Editing a nanobody against a bacterial DUF1330 protein

A tyrosine in a surface loop is the landmark of this site on a bacterial DUF1330 domain-containing protein. Nearby lie a helix bearing a tryptophan and several charged side chains, and strands that contribute an arginine and a glutamate. The binder is a 113-residue nanobody. All structures and changes in binding described here are computed, and none is measured at the bench.

Target sequence: MPAYIVFMREKTLDPSELETYWEKVKGTLDGHQLKVLAAYGKHLTLEGPAVEGVVIAEFPTFAEASDWYESPAYQQAAQHRHNGAIYRGLIVEGL

Starting nanobody: QVQLVESGGGLVQPGRSLRLSCAASGYTVENGSSAWYRQAPGKQRELVASIKLSGSLDYADSVKGRFTISRDNGKNTVYLQMNSLKPEDTAVYYCNVLAGLYWGQGTQVTVSS

Backbone model:
Amino acid sequence: MPAYIVFMREKTLDPSELETYWEKVKGTLDGHQLKVLAAYGKHLTLEGPAVEGVVIAEFPTFAEASDWYESPAYQQAAQHRHNGAIYRGLIVEGL
Amino acid sequence: QVQLVESGGGLVQPGRSLRLSCAASGYTVENGSSAWYRQAPGKQRELVASIKLSGSLDYADSVKGRFTISRDNGKNTVYLQMNSLKPEDTAVYYCNVLAGLYWGQGTQVTVSS
Repeated sequence: MPAYIVFMREKTLDPSELETYWEKVKGTLDGHQLKVLAAYGKHLTLEGPAVEGVVIAEFPTFAEASDWYESPAYQQAAQHRHNGAIYRGLIVEGL
Repeated sequence: QVQLVESGGGLVQPGRSLRLSCAASGYTVENGSSAWYRQAPGKQRELVASIKLSGSLDYADSVKGRFTISRDNGKNTVYLQMNSLKPEDTAVYYCNVLAGLYWGQGTQVTVSS
């Protein structure tokens, strides 16, 4: 069954750290089978506090999504994401 | 899919102006950073101008005072106004977003007499 990582950017704290994250994250994707389904596309907040943008990525399995998120390369890049903004992130198994 | 489509390139004489456009679809330019790069034959791709998420602008020394990056969030488009063009500006110009995560296909600018 596929799995989805959803990142919602709730509040930017340090834009330059987000730019560093974007520079580094591309290299973490090589060797992983993923498809980006949304990358800060048009969105509308239906309920709850507004978000700035949403990323959705599809992985072949939950384990492969978790492997990417926990990979040393991604975690090194993710320090910049955590410094740069408040996100809500999760992995969900699909049908 | 995120798509970036550059337009506005062409052949012009030195001293003239061009305006490049980078129209985005599947991505909202307001929510990230955008940049223009260029690559001349046999050379490495180089940064020309950027507009950061903060709104800060940066320019290569070789284009300061001549080129202006801007964006129109309503049209979801990033622009590069190129004035006082020189033969040294001849290159394929690429836009990118999210610090190089997505790139357009490029538009040729040729400056020659």

Numbering runs sequentially along each chain, without an antibody numbering scheme. Edits are always to the binder, and each candidate is compared with the parent, the best design so far.

At the start, the binder's CDR1 loop meets target Y40 through Y27, T28 and N31. In CDR2, K52, L53 and S54 face target P15 and E19. In CDR3, L98 touches target W22 and Y40, A99 and L101 lie along the target helix, and Y102 rests against target A39.

What does T28K do in CDR1?

Prediction: Computed binding is about the same, and the parent stays. Lysine keeps the backbone-to-backbone hydrogen bond with target Y40, trading threonine's side-chain bond for packing against target G41 and K42. Other contacts come and go, and the changes appear to cancel.

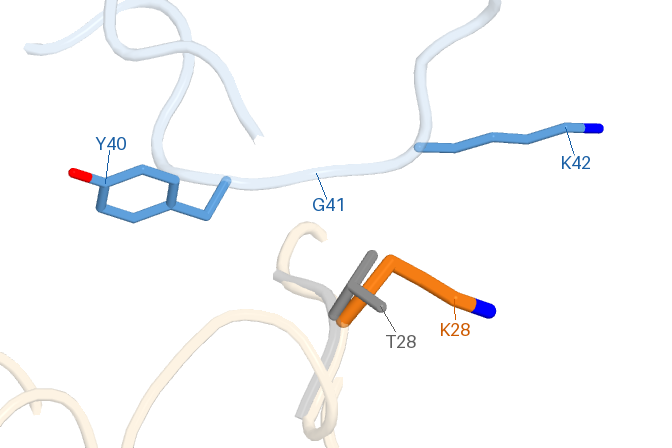
T28K near target Y40, G41 and K42, with the old side chain gray, the new one orange and target residues blue. In every panel, a dashed line is a polar contact in that particular model; some don't hold up in repeat predictions, and the text doesn't count them.

How does N31Y fare together with L98I?

Prediction: The pair strongly destabilizes the modelled complex and leaves no reliable pose. In the parent, N31 hydrogen-bonds with target R9 and E52, and both edited residues touch target Y40. Added bulk at 31 or altered branching at 98 could be responsible.

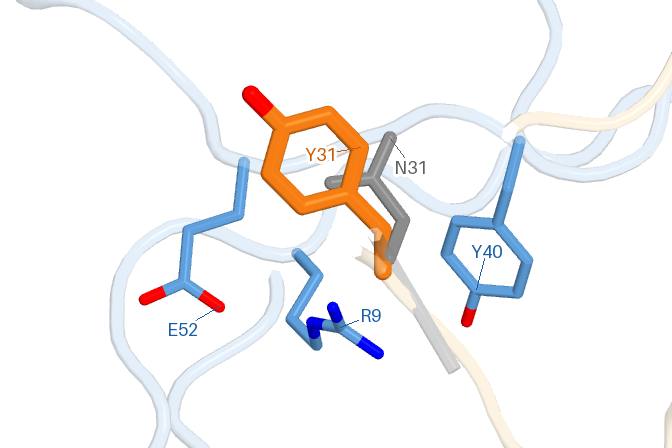
N31Y with target R9, Y40 and E52.

What about L98V alone?

Prediction: This candidate is a far poorer predicted binder, with no dependable placement. Leucine spans the rings of target W22 and Y40. Valine is also hydrophobic, but it is shorter and branches nearer the backbone, so it probably cannot fill that space.

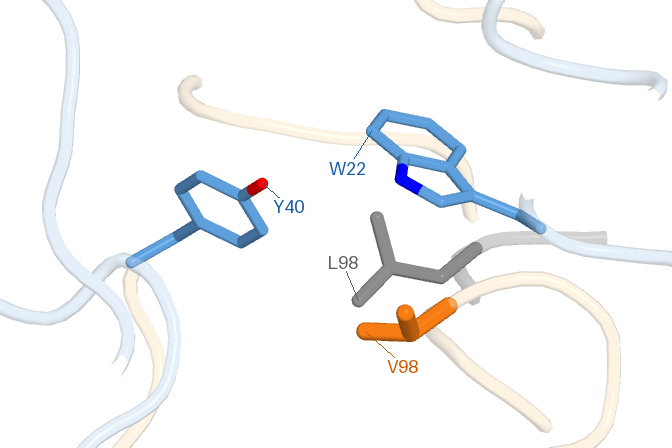
L98V with target W22 and Y40.

What follows from combining Y27I and L98R?

Prediction: Computed binding drops sharply, and the pose is uncertain. The edits remove an aromatic partner of target Y40 and put a charge where leucine meets the target's two rings. Either could plausibly disrupt the packing.

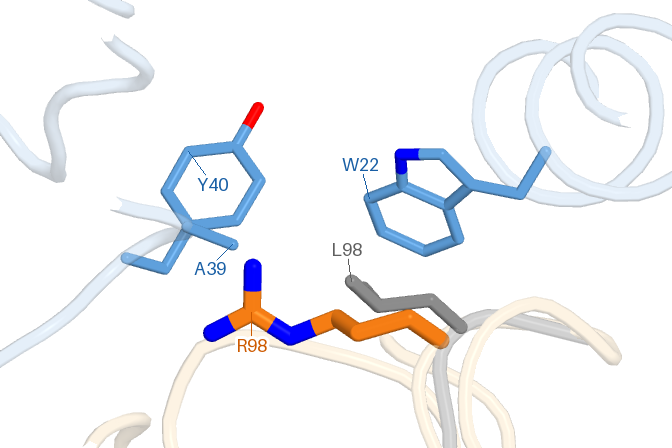
L98R laid onto the parent's pose, near target W22, A39 and Y40.

And if N31Y is paired with V29I?

Prediction: Binding is less likely, by the model, which cannot settle on a pose. Binder V29 has no steady target contact in the parent, while N31 has polar partners. Both candidates containing N31Y lose ground, casting suspicion on the bulky ring, though neither isolates it.

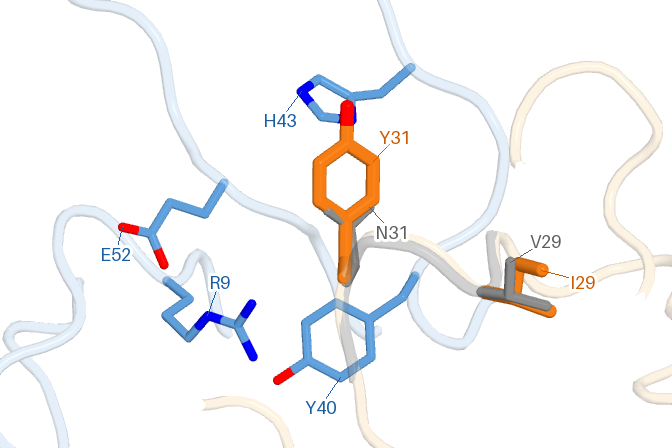
N31Y and V29I with target R9, Y40, H43 and E52.

How does N31K compare?

Prediction: Computed binding rises greatly, and this becomes the parent. Lysine retains the backbone hydrogen bond to target R9 and the packing against target Y40. It gives up asparagine's bond to the target E52 backbone but reaches target H43 and the G41 backbone. A long, flexible chain ending in a hydrogen-bond donor seems well suited to this loop.

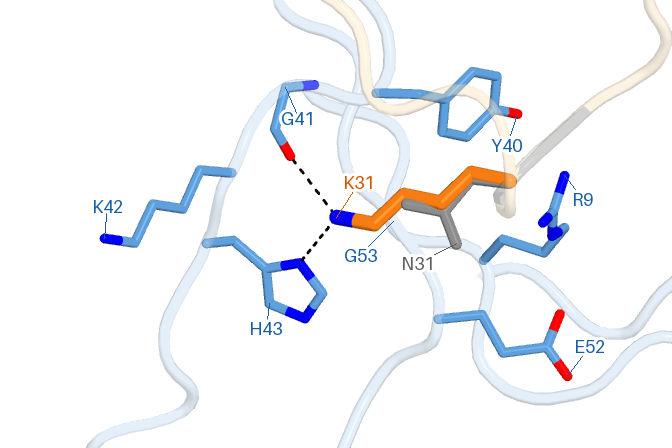
N31K among target R9, Y40, G41, H43 and E52.

What happens when T28K returns alongside S33D?

Prediction: The pair is predicted to stabilize the complex, and both edits carry forward. K28 again keeps the backbone bond with target Y40 and lies against target G41 and K42. D33 replaces serine's hydrogen bond to target E19 with close packing, bringing two negative charges together. That would normally be unfavorable, so the contacts do not readily explain the gain.

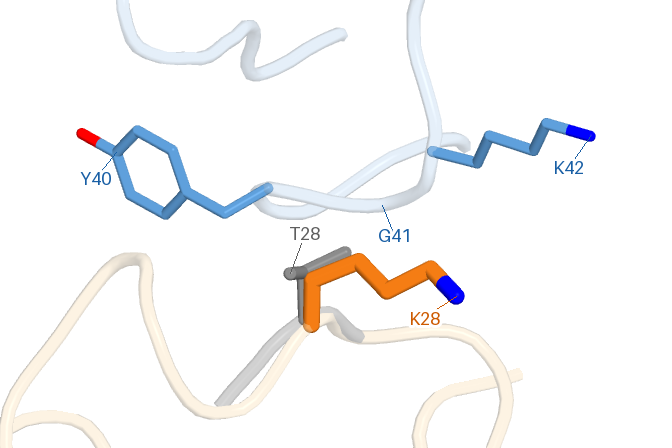
T28K beside target Y40, G41 and K42.

Where does D33G with L98R lead?

Prediction: The candidate is much less likely to bind, by the model, and lacks a trustworthy pose. Glycine removes the side chain beside target E19, while arginine again brings charge to target W22 and Y40. The result fits a need for leucine at 98, but D33G may contribute.

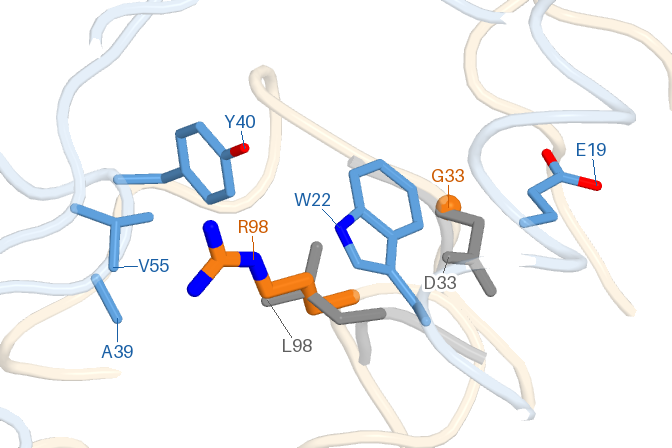
L98R and D33G laid onto the parent's pose, near target E19, W22 and Y40.

What does the reversal D33S do?

Prediction: Computed binding goes down, so D33 stays. Serine restores the hydrogen bond to target E19 and removes the like-charge pairing, yet does less well. This single edit shows that the model prefers aspartate here, though the contacts leave the reason unclear.

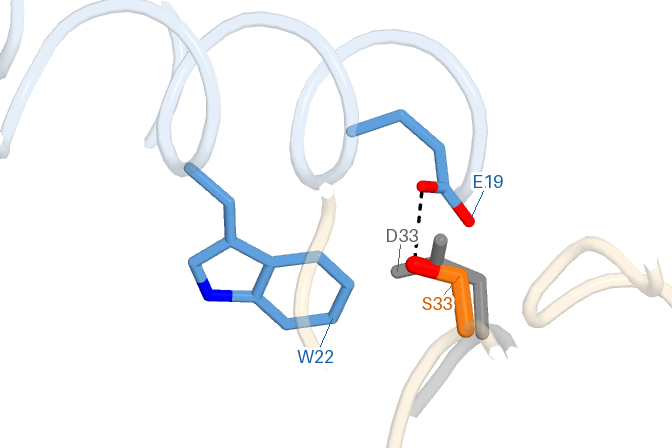
D33S with target E19 and W22.

What is the effect of G32N?

Prediction: It gives a poorer predicted binder. Glycine only grazes target W22, whereas asparagine hydrogen-bonds to target R9 and touches Y40. However, binder D33 loses its packing with target E19, and binder Y102 with target A39. The new side chain may disturb the fit around it.

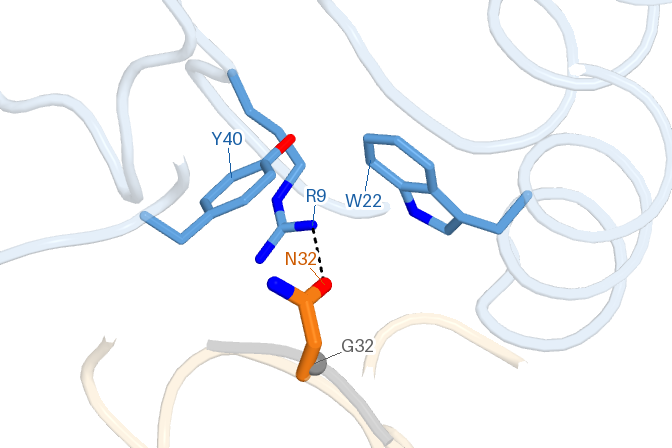
G32N with target R9, W22 and Y40.

What does Y27F change?

Prediction: Computed binding hardly moves, and Y27 is kept. Phenylalanine lies against target Y40 as tyrosine does, with small contact shifts elsewhere. The hydroxyl appears dispensable.

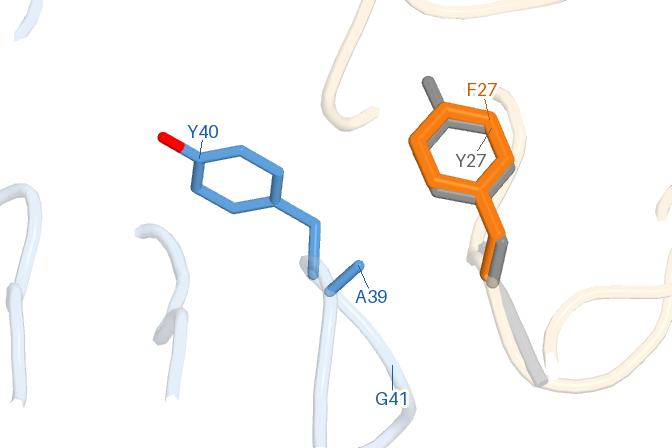
Y27F beside target A39, Y40 and G41.

How do K52R and L101W perform together?

Prediction: They make a better predicted binder, the new parent. Arginine keeps lysine's packing and salt bridge with target E19. Tryptophan keeps leucine's contacts with target V25 and K26, extends to W22 and L29, and hydrogen-bonds to the target W22 backbone. Binder L53 also gains packing against target L18 and E19. Broader coverage of the helix is a plausible cause, but neither edit is tested alone.

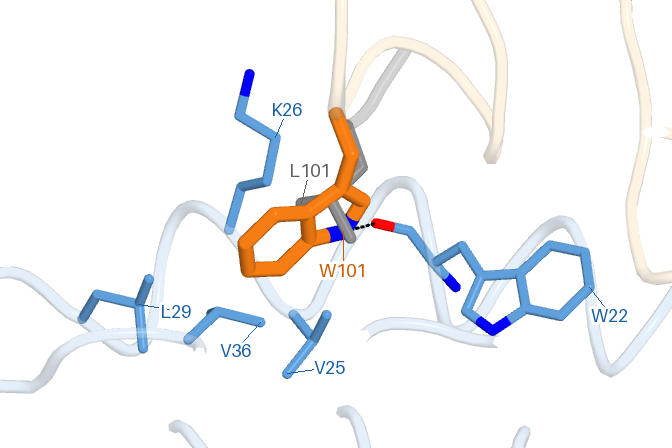
L101W with target W22, V25, K26 and L29.

What comes of R52K with L53D?

Prediction: Computed binding falls steeply, with no credible pose. In the parent, L53 nestles among target P15, L18, E19 and W22. Aspartate puts a negative charge on this largely nonpolar patch, next to a glutamate. It is the likelier cause, since earlier parents tolerate lysine at 52.

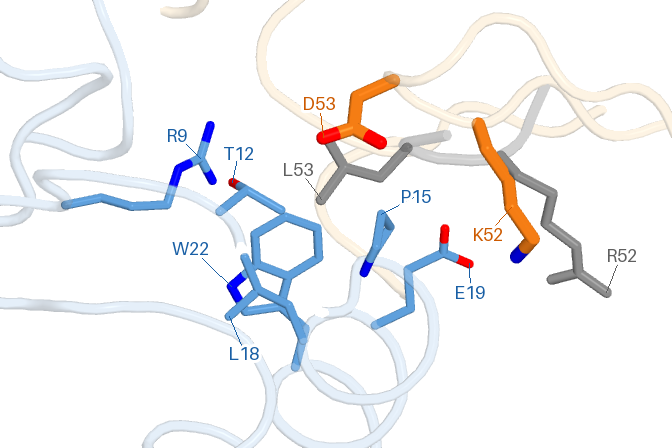
L53D and R52K laid onto the parent's pose, near target P15, L18, E19 and W22.

What if the edits are L53R and G100K?

Prediction: The complex is predicted to be greatly destabilized, and its arrangement is unresolved. Arginine may fit leucine's nonpolar patch poorly despite the nearby negative charge. Binder G100 hydrogen-bonds through its backbone to target K26, so lysine there could add crowding and repulsion. The two effects cannot be separated.

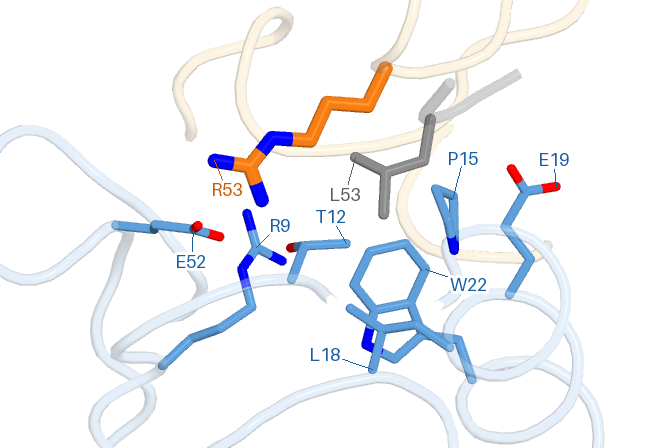
L53R laid onto the parent's pose, near target P15, L18, E19 and W22.

What does the model make of Y27G?

Prediction: Binding becomes far less likely in the model, and the pose shifts. Glycine merely brushes the target loop, and binder K28 loses its contacts with target Y40, G41 and K42. New contacts, including a salt bridge from binder R52 to target E23, do not compensate. Together with Y27F, this suggests that a ring at 27 holds CDR1 in place.

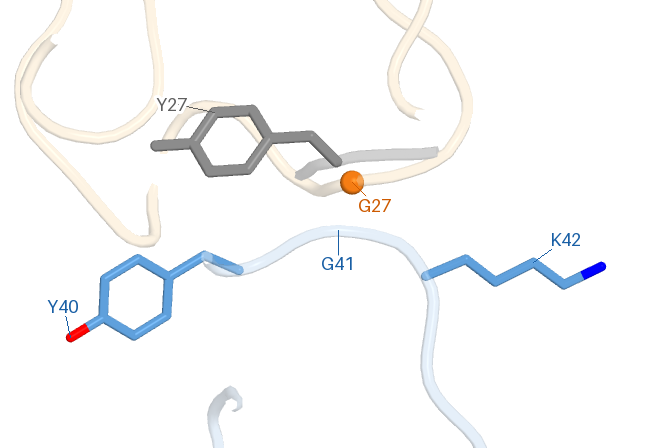
Y27G near target Y40, G41 and K42, with the parent laid onto the new pose.

How does R52H turn out?

Prediction: Computed binding goes up, and H52 is carried forward. Histidine still lies against target E19, with a hydrogen bond replacing the salt bridge. A full positive charge seems unnecessary here, and the compact ring may fit better than the long arginine.

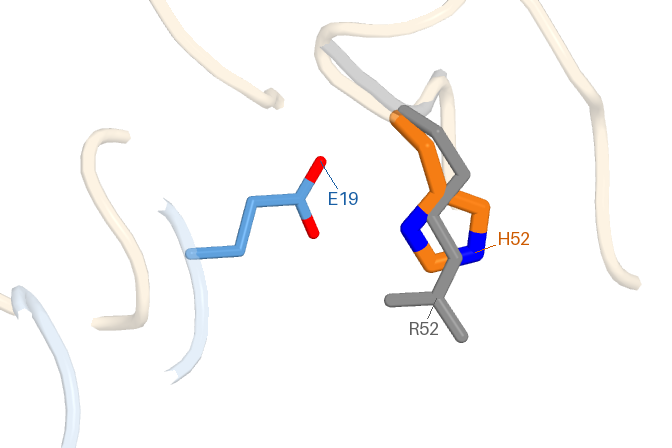
R52H with target E19.

What do G32S and S54E do together?

Prediction: This is a much poorer predicted binder. S32 gains a hydrogen bond to the target A39 backbone, but E54 loses serine's contact with target P15, and binder L53 loses packing with target L18 and E19. Either edit could be unsettling CDR2. As with G32N, a new bond at 32 comes without an overall gain.

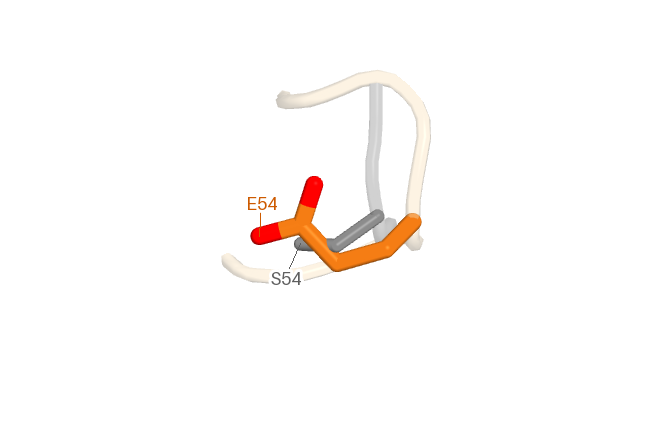
S54E with the parent laid onto the new pose and no target residue close enough to draw.

What is the outcome of D33Y?

Prediction: Computed binding goes down heavily, and no pose is convincing. Aspartate sits close against target E19, where the smaller serine also finds room. Tyrosine is probably too large for the gap.

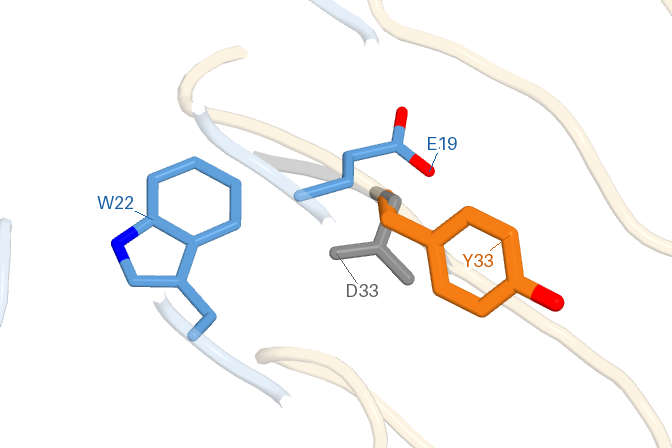
D33Y laid onto the parent's pose, near target E19 and W22.

How does S54F fare with W101Q?

Prediction: The pair severely destabilizes the modelled complex, leaving its geometry in doubt. Phenylalanine may crowd target P15, while glutamine cannot match tryptophan's broad nonpolar surface against target W22, V25, K26 and L29. Either could account for the loss.

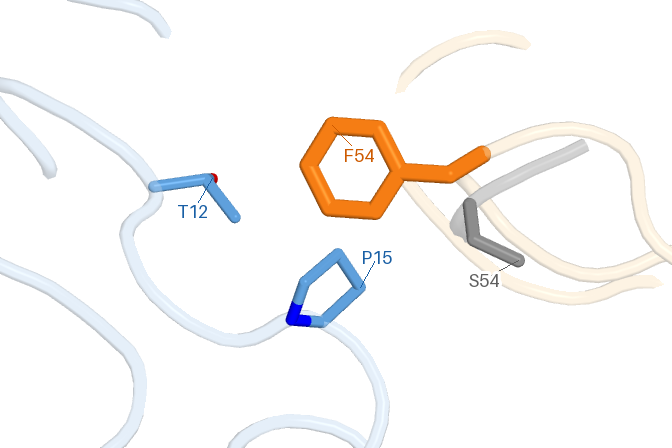
S54F laid onto the parent's pose, near target T12 and P15.

The best design overall is the R52H candidate, which differs from the start by T28K, N31K, S33D, K52H and L101W. It is a far better predicted binder than the starting nanobody, and its interface is modelled with confidence.

Final nanobody: QVQLVESGGGLVQPGRSLRLSCAASGYKVEKGDSAWYRQAPGKQRELVASIHLSGSLDYADSVKGRFTISRDNGKNTVYLQMNSLKPEDTAVYYCNVLAGWYWGQGTQVTVSS

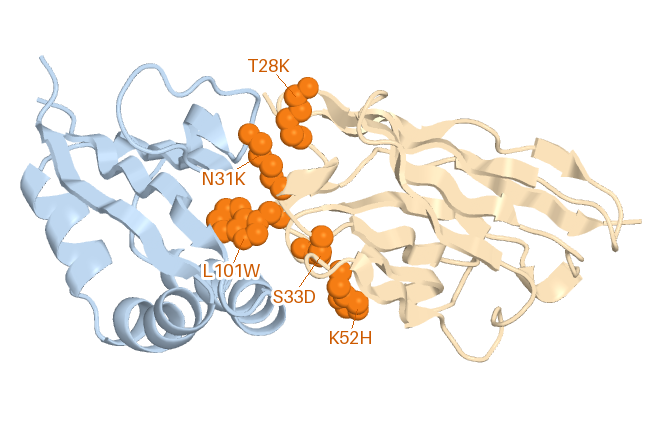
The final complex, with the target pale blue, the binder pale orange and side chains that differ from the start as orange spheres.

What does this target want from a binder? Around target Y40, the predictions favor an aromatic ring at binder position 27, a backbone hydrogen bond from 28, where threonine or lysine serves, and lysine at 31 reaching target G41 and H43. Leucine at 98 spans target Y40 and W22, and every candidate replacing it has much lower computed binding.

Along the target helix, they favor nonpolar cover from leucine at binder position 53 and tryptophan at 101, although the evidence for both comes from paired edits. Beside target E19, they favor histidine at 52 and, for unclear reasons, aspartate at 33. Glycine at 32 and 100 and serine at 54 are best left small, on evidence that is direct only for 32.

The predictions argue against removing the ring at 27, shortening 98 or adding bulk at 33 and, less directly, against tyrosine at 31 or charge at 53 and 98. They reward an extra hydrogen bond only when the surrounding packing survives.